Q: The target is CutA, a periplasmic divalent cation tolerance protein from Cytophagales, and the binder is a nanobody.

Target sequence: MVLIYVSLQKDAQASDVAELLLKSRLANHINIIHNIECMVYENDQITRSSETILLIKTKALLYKQIEEKLLNLQLQPAPKIFSAPMTQIEADYHDYLLKDTIKV

Starting nanobody: QVQLVESGGGVVQAGGSLRLSCAASGSVPDTDMMAWYRQAPGNVRRLVAAIISEGNFRNYEDSVRGRFTISRDNAENTVSLQMNSLKPEDTAIYYCNVRDINAPPPGPPGSWGQGTQVTVSS

A model of the two together, with the target as the first chain:
């Protein structure tokens, strides 16, 4: 199981992207976190922006399909994507997250 | 090898409307993305709007959101772009595209139409 972190700079895209991934059965559960402040050091300046995050909890073997699908959507700006392993998961929650996802 | 043919381009005054249509030579899977791109002289081809029937997904460039509406008719194998409140900045060649979003990029070269010119006079 992995937690996939997807950063979108346009909040309006988040719900449509989440729905697409759920309908494609690539995940059973996606959290959307709105209005995250992003501060970056760039060109000797600190800039501020807002981001919206999708937290996608699914099978590790589905990461590459999710990454390719998201990159193929031609979102502007392009999403920032990474995953982290879920090393321990409560058993009923583990079964819930796998339910109705693509078999691999 | 789906062939794509665009129609509906032309010359219109600012504030006017046009409807672009793209006919596919065969069935397009519900999982494929159908899209409109545009290219102004001296610029790169940019996404305008995209639609995927699976998941009822639609995506628009910010400058056209609320003015343009993409729609897809699976029975007729067509995708359309209703363009309202046209501005001179919308002047470009508009291209239809079909893409398998589950395949590694880039998409197949034969997934583009020939383009249709839209000219918006001020």
């Amino acid at each position: 199981m992995v937690l996939i972190y997807v950063s979108l700079q346009k909040d309006a895209q988040a719900s449509d992207v989440a729905e697409l991934l759920l309908k494609s059965r690539l995940a059973n559960h996606i959290n959307i976190i709105h209005n995250i402040e992003c501060m970056v050091y760039e060109n000797d300046q600190i800039t501020r922006s807002s981001e919206t995050i999708l937290l996608i909890k699914t099978k590790a073997l589905l990461y590459k399909q999710i990454e390719e699908k998201l990159l193929n959507l031609q979102l502007q700006p392009a999403p920032k994507i990474f995953s982290a392993p879920m090393t321990q998961i409560e058993a009923d929650y583990h079964d819930y997250l796998l339910k109705d996802t693509i078999k691999v | 090898q789906v062939q794509l043919v665009e129609s509906g381009g032309g010359v219109v005054q600012a504030g006017g409307s046009l409807r672009l249509s793209c006919a596919a030579s065969g069935s397009v899977p519900d999982t494929d993305m159908m899209a409109w791109y545009r290219q102004a002289p001296g610029n790169v081809r940019r996404l305008v709007a995209a639609i995927i029937s699976e998941g009822n997904f639609r995506n628009y460039e910010d400058s056209v959101r609320g003015r343009f509406t993409i729609s897809r008719d699976n029975a007729e194998n067509t995708v359309s772009l209703q363009m309202n409140s046209l501005k001179p900045e919308d002047t470009a060649i508009y291209y239809c595209n079909v893409r398998d979003i589950n395949a590694p990029p880039p998409g197949p070269p034969g997934s583009w139409g020939q383009g249709t010119q839209v000219t918006v006079s001020s």

How does this design sit on the target?

A: All structures and binding changes here come from a model's predictions, not from measurements. Numbering is sequential along each chain, with no antibody scheme.

The nanobody covers a mostly helical patch. In CDR2, Ile52 rests on target Leu20, Glu54 hydrogen-bonds to target Ser24, and Phe57 lies against target Asp16, Leu20 and Leu73. Met33 of CDR1 also meets target Leu73, while CDR3 residues 101 to 103 hold target Lys69 and Asn72. From the framework, Leu47 touches target Gln74 and Asp62 forms a salt bridge with target Lys10. This is the initial reference, and any mutant that improves on the reference replaces it.

Q: What do P105A and P106S do together in CDR3?

A: Pro105 only grazes target Asn72, and Pro106 has no lasting contact. Predicted affinity increases, and both swaps are kept. Ala105 makes a backbone hydrogen bond to target Glu68 and rests on Leu71, while Ser106 brushes Glu68. Proline has no backbone NH to donate, so replacing it may allow that bond, though either swap could contribute.

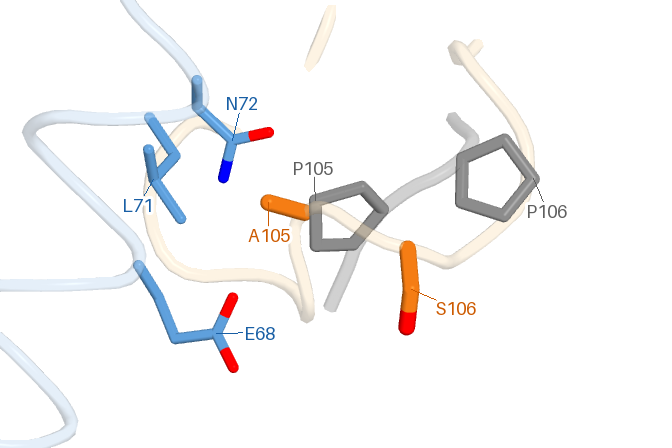
P105A and P106S beside target Glu68, Leu71 and Asn72, with old side chains gray, new ones orange and target residues blue. The close-ups each come from a single predicted structure, whose polar contacts are dashed; some don't hold up in repeat predictions, and the text doesn't count them.

Q: What about I101W with N102Y?

A: Ile101 lies against target Lys69 and Asn72, bonding to the latter through its backbone, and Asn102 hydrogen-bonds to Lys69. The calculation disfavors the pair. Trp101 spreads to target Leu20 and Leu73, and Tyr102 reaches Ser24, but the backbone bond to Asn72 goes and binder Met33 leaves Leu73. The two large rings may shift the nanobody out of its fit.

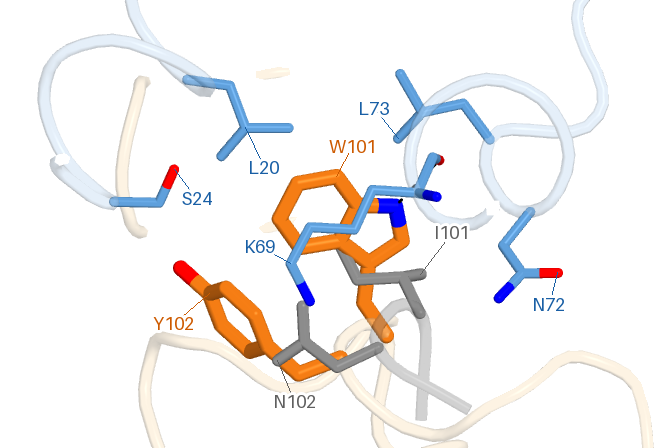
I101W and N102Y with target Leu20, Ser24, Lys69, Asn72 and Leu73.

Q: And M33F in CDR1 with E54Y in CDR2?

A: Met33 sits on target Leu73, and in this reference Glu54 only skims target Leu20 and Ser24. Predicted affinity decreases sharply. Phe33 meets target Leu73 and Gln74, and Tyr54 meets Leu20, but binder Ile52 loses Leu20 and binder Arg99 loses Asn72. The rings may crowd out their neighbors, though neither can be blamed alone.

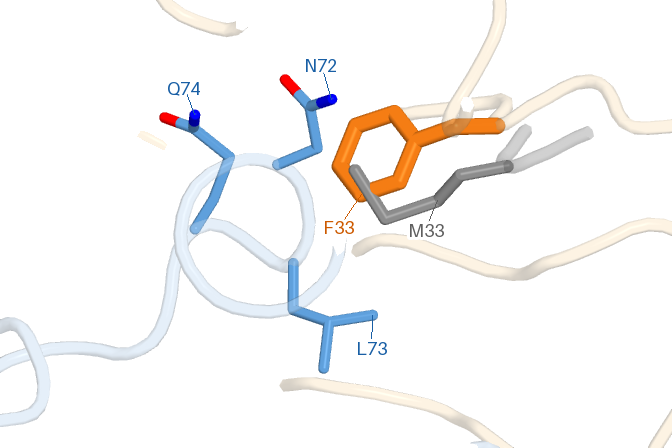
M33F with target Asn72, Leu73 and Gln74.

Q: How do E54D and F57L fare?

A: Glu54 lightly touches target Leu20 and Ser24, while Phe57 covers target Asp16 and Leu73. This mutant is predicted to impair binding. Asp54 finds no steady partner, and Leu57 keeps target Asp16 but trades Leu73 for Val17 and Leu75. Both shorter side chains may cover the patch less well.

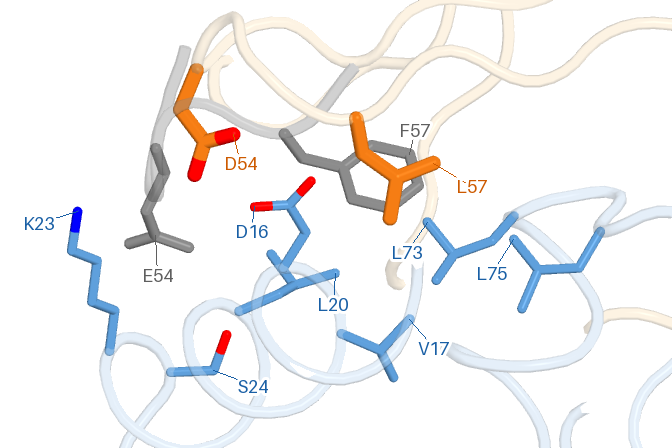
E54D and F57L with target Asp16, Val17, Leu20, Ser24, Leu73 and Leu75.

Q: What happens with G55N in CDR2?

A: Gly55 just brushes target Glu19 and Lys23. Predicted affinity decreases. Asn55 settles on target Leu20 and binder Glu54 gains a salt bridge to Lys69, while binder Arg99 comes off Asn72. The added contacts do not explain the result; perhaps the loop needs glycine's flexibility.

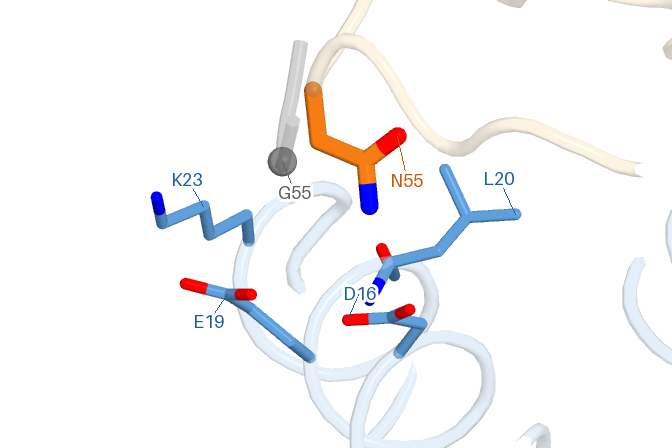
G55N with target Asp16, Glu19, Leu20 and Lys23.

Q: What does I101T do in CDR3?

A: Ile101 leans on target Lys69 and Asn72, with a backbone bond to Asn72. The swap is favored by the calculation and joins the reference. Thr101 keeps both interactions with target Asn72 and hydrogen-bonds to Lys69. Threonine is branched like isoleucine, but its hydroxyl probably suits these polar neighbors better.

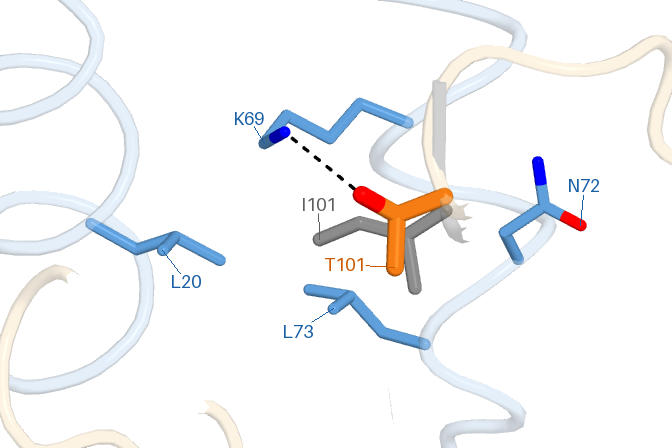
I101T with target Leu20, Lys69, Asn72 and Leu73.

Q: And F57W with N59D in CDR2?

A: Phe57 now contacts target Asp16, Leu20 and Leu73, and Asn59 grazes target Gln13 and residues 73 to 75. Together the swaps are predicted to impair binding. Trp57 keeps the same partners, and Asp59 only skims target Leu75. The contacts explain little, though a new negative charge in the region of target Asp16 might be unwelcome.

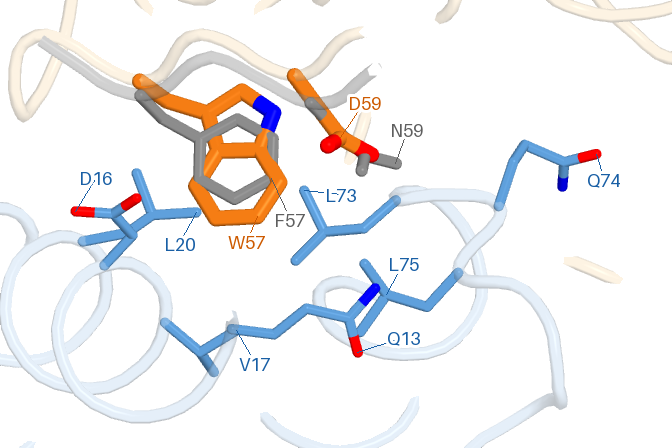
F57W and N59D with target Gln13, Asp16, Leu20, Leu73 and Leu75.

Q: What of P104Y with A105Q in CDR3?

A: Pro104 brushes target Glu68 and Asn72, while Ala105 bonds to Glu68 and rests on Leu71. The calculation strongly disfavors this mutant. Tyr104 lies against target Lys64 and Glu68, but Gln105 retains only glancing contacts. Losing the backbone bond and alanine's close fit is a likely cost, whichever swap causes it.

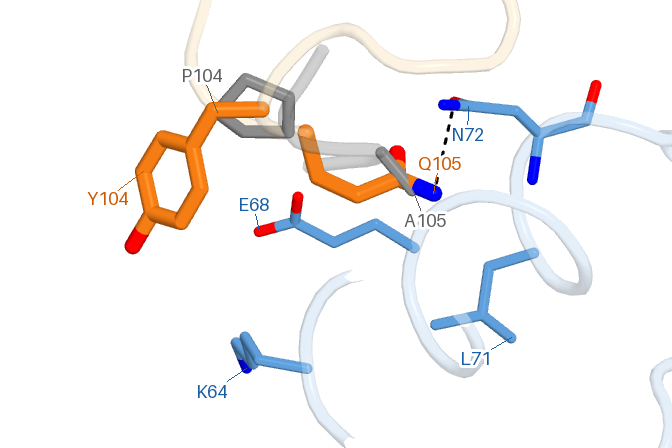
P104Y and A105Q with target Lys64, Glu68, Leu71 and Asn72.

Q: How does E54L fare in CDR2?

A: In the current reference, Glu54 touches target Ser24 and hydrogen-bonds to it. Predicted affinity increases, and the swap is carried forward. Leu54 nestles against target Leu20, Lys23 and Ser24, and binder Asn59 gains hydrogen bonds to the backbone of target Leu73 and Gln74. Target Leu20 and the carbon stem of Lys23 offer a nonpolar surface that probably suits leucine. These gains apparently outweigh binder Arg65 moving near the like-charged target Lys10.

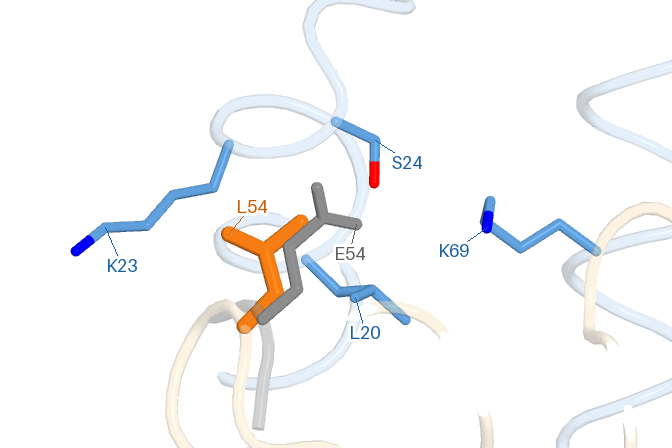
E54L with target Leu20, Lys23, Ser24 and Lys69.

Q: What about G110I, further along CDR3?

A: Gly110 has no stable contact with the target. The swap is predicted to impair binding. Ile110 has none either, and binder Ala105 gains a contact with target Asn72, so the interface offers no clear explanation. A branched residue might strain the loop.

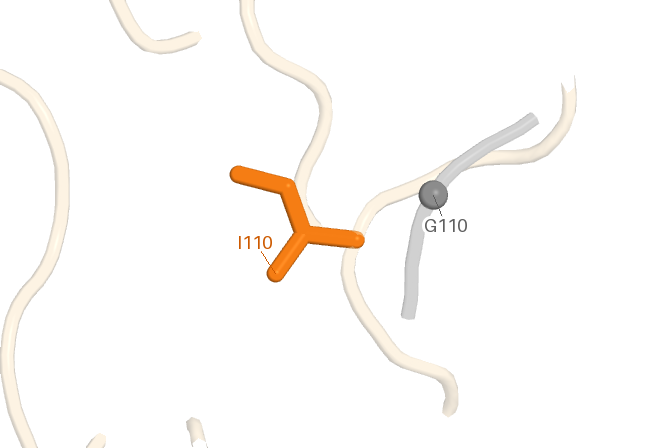
G110I, with no target residue near enough to draw.

Q: And L54E combined with G55Y?

A: Leu54 covers target Leu20, Lys23 and Ser24, and Gly55 skims Glu19 and Lys23. Predicted affinity decreases. Tyr55 takes over leucine's partners, leaving Glu54 just brushing target Lys23. Binder Ile52 loses target Leu20, and binder Asn59 loses its bond to Leu73. Filling the same patch from the next position seems to unsettle the rest of CDR2.

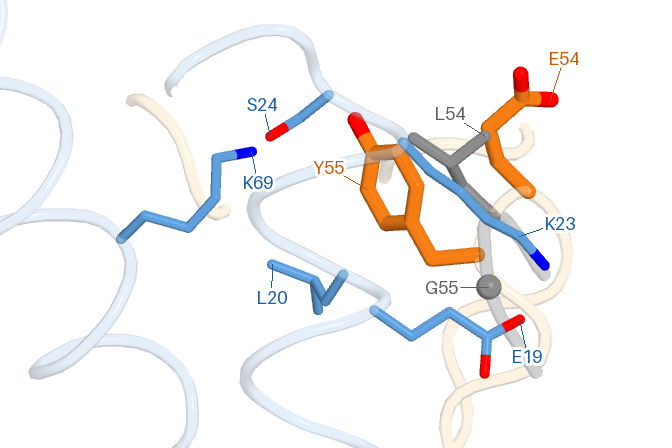
L54E and G55Y with target Glu19, Leu20, Lys23 and Ser24.

Q: What does N56G do in CDR2?

A: Asn56 has no steady partner on the target. Predicted affinity is essentially unchanged, so the reference stays. Gly56 has no partner either, although binder Asn59 loses its bond to target Leu73. This side chain probably contributes little.

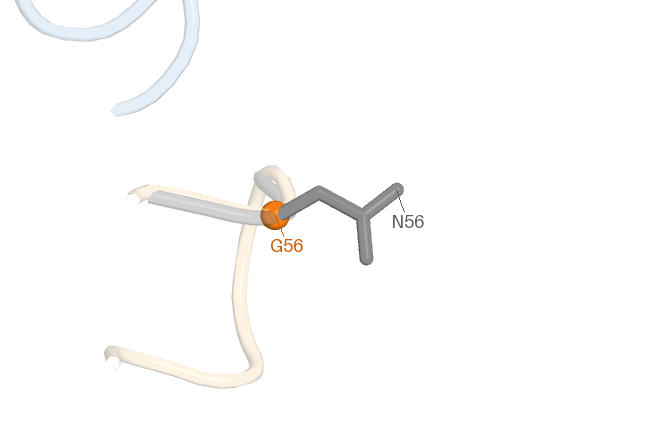
N56G, with no target residue within drawing range.

Q: What about F57L alone?

A: Phe57 here spans target Asp16, Leu73 and Leu75. The swap is disfavored by the calculation. Leu57 contacts target Asp16, Val17 and Leu20, all on one helix. The phenyl ring seems better able to bridge that helix and target Leu73.

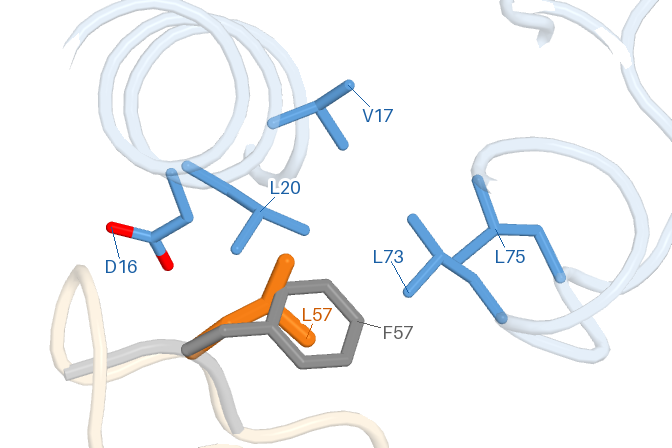
F57L with target Asp16, Val17, Leu20, Leu73 and Leu75.

Q: And A105G in CDR3?

A: Ala105 sits on target Leu71, its backbone bonded to Glu68. Predicted affinity decreases. Gly105 merely grazes target Glu68 and Asn72, binder Arg99 lets go of Asn72, and binder Asn59 loses its bond to Leu73. Glycine also has a backbone NH, so alanine's methyl group probably helps seat the loop.

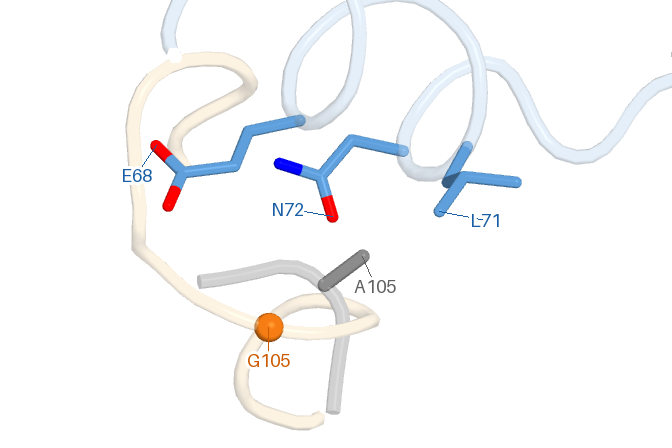
A105G with target Glu68, Leu71 and Asn72.

Q: How does F57R fare?

A: Phe57 lies across target Asp16, Leu73 and Leu75. The swap is predicted to impair binding severely. The model cannot place this mutant reliably, so its contacts are unknown. Arginine could in principle pair with target Asp16, but a charge beside the leucines is probably costly.

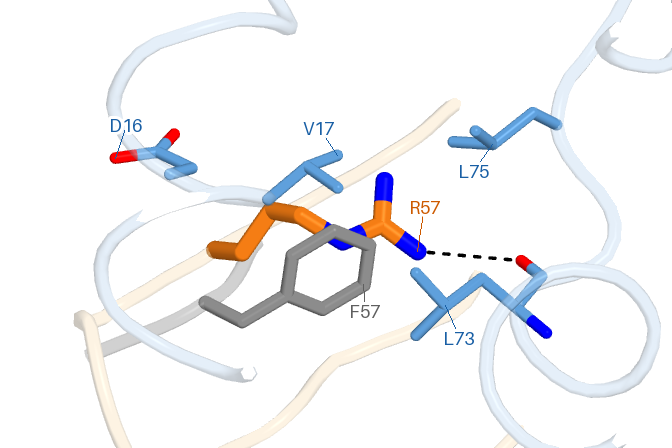
F57R with target Asp16, Val17, Leu73 and Leu75.

Q: What happens with N59T in CDR2?

A: Asn59 hydrogen-bonds to the backbone of target Leu73 and Gln74. The calculation disfavors the swap. Thr59 makes neither bond and only brushes target Gln13, Leu73 and Leu75. Its hydroxyl likely lacks the reach of asparagine's amide.

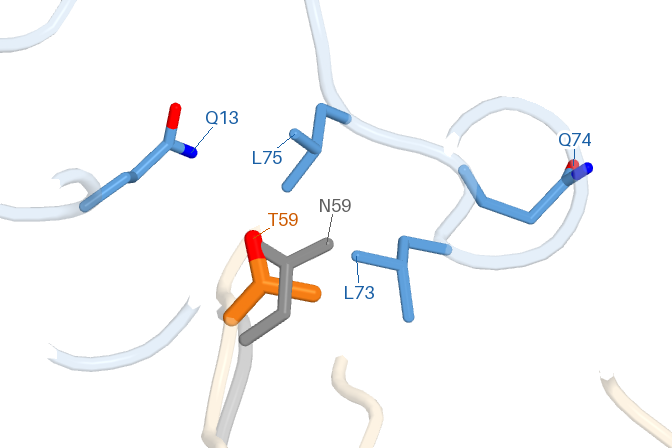
N59T with target Gln13, Leu73, Gln74 and Leu75.

Q: What about L54D?

A: Leu54 rests on target Leu20, Lys23 and Ser24. Predicted affinity decreases steeply. Asp54 holds no lasting contact, even with the positive target Lys23. It is probably too short and too polar to cover this surface.

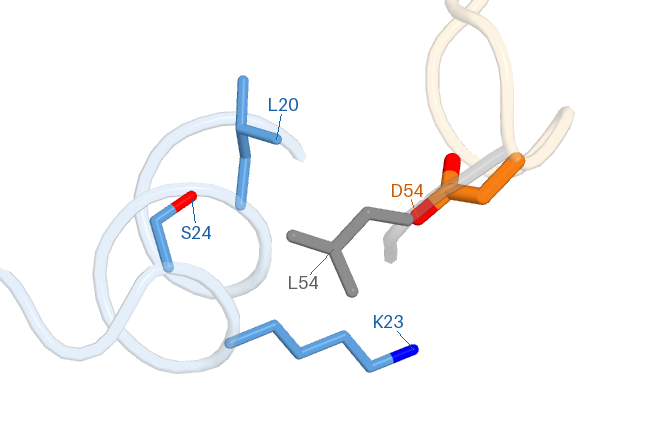
L54D with target Leu20, Lys23 and Ser24.

Q: And D100G with T101I in CDR3?

A: Asp100 only skims target Asn72, while Thr101 hydrogen-bonds to both Lys69 and Asn72. The pair is strongly disfavored by the calculation. Gly100 still skims target Asn72, and Ile101 keeps the backbone bond but loses the bond to Lys69. Binder Leu54 also comes off Leu20, and binder Arg99 no longer lies against Asn72. The missing hydroxyl probably matters, as I101T suggests, and glycine may loosen the loop as well.

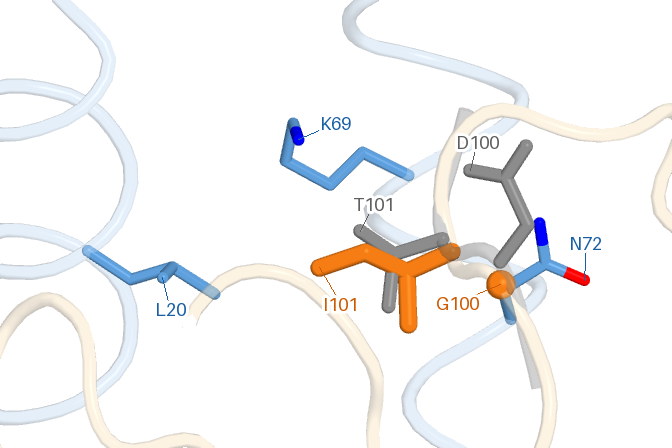
D100G and T101I with target Leu20, Lys69 and Asn72.

Q: What does L54W do?

A: Leu54 fits against target Leu20, Lys23 and Ser24. There is a large decrease in predicted affinity. Trp54 touches target Leu20 and Lys23 but misses Ser24. Being nonpolar appears insufficient here, and the ring is likely too bulky.

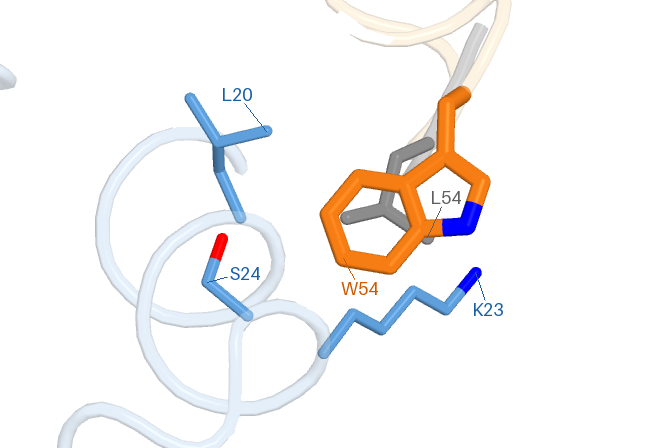
L54W with target Leu20, Lys23 and Ser24.

Q: Which design comes out best overall?

A: The reference carrying E54L, I101T, P105A and P106S. The calculation favors it far above the start, with moderate confidence in its interface.

Final nanobody: QVQLVESGGGVVQAGGSLRLSCAASGSVPDTDMMAWYRQAPGNVRRLVAAIISLGNFRNYEDSVRGRFTISRDNAENTVSLQMNSLKPEDTAIYYCNVRDTNAPASGPPGSWGQGTQVTVSS

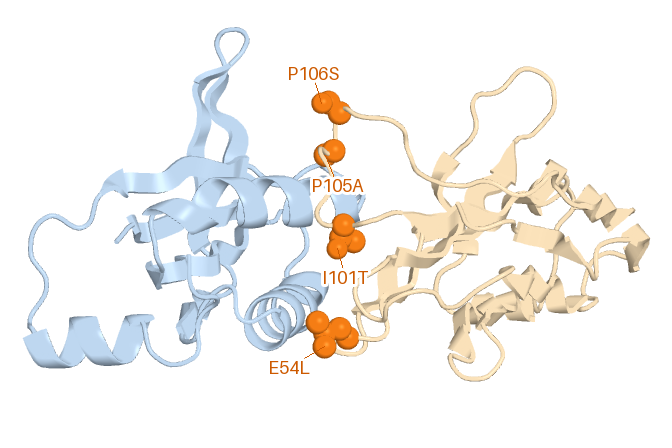
The whole final complex, with the target pale blue, the binder pale orange and side chains that differ from the start as orange spheres.

Q: What does this target want from a binder?

A: The predictions favor well-sized nonpolar side chains over target Leu20, Leu73 and Leu75. The binder supplies leucine at 54 and phenylalanine at 57, supported by Met33 and Ile52, with Asn59 reaching the target backbone. Around target Lys69 and Asn72, they favor hydrogen bonds from binder Arg99, Thr101, Asn102 and the Ala103 backbone. Binder position 105 does best with alanine, which fits against target Leu71 while bonding to Glu68, and binder Asp62 keeps its salt bridge to target Lys10.

They disfavor acidic or bulky aromatic residues at binder position 54, leucine or arginine at 57, threonine at 59, paired large rings at 101 and 102, and glycine at 105. They also favor leaving binder Gly55 and Gly110 alone, even though these make little or no contact with the target.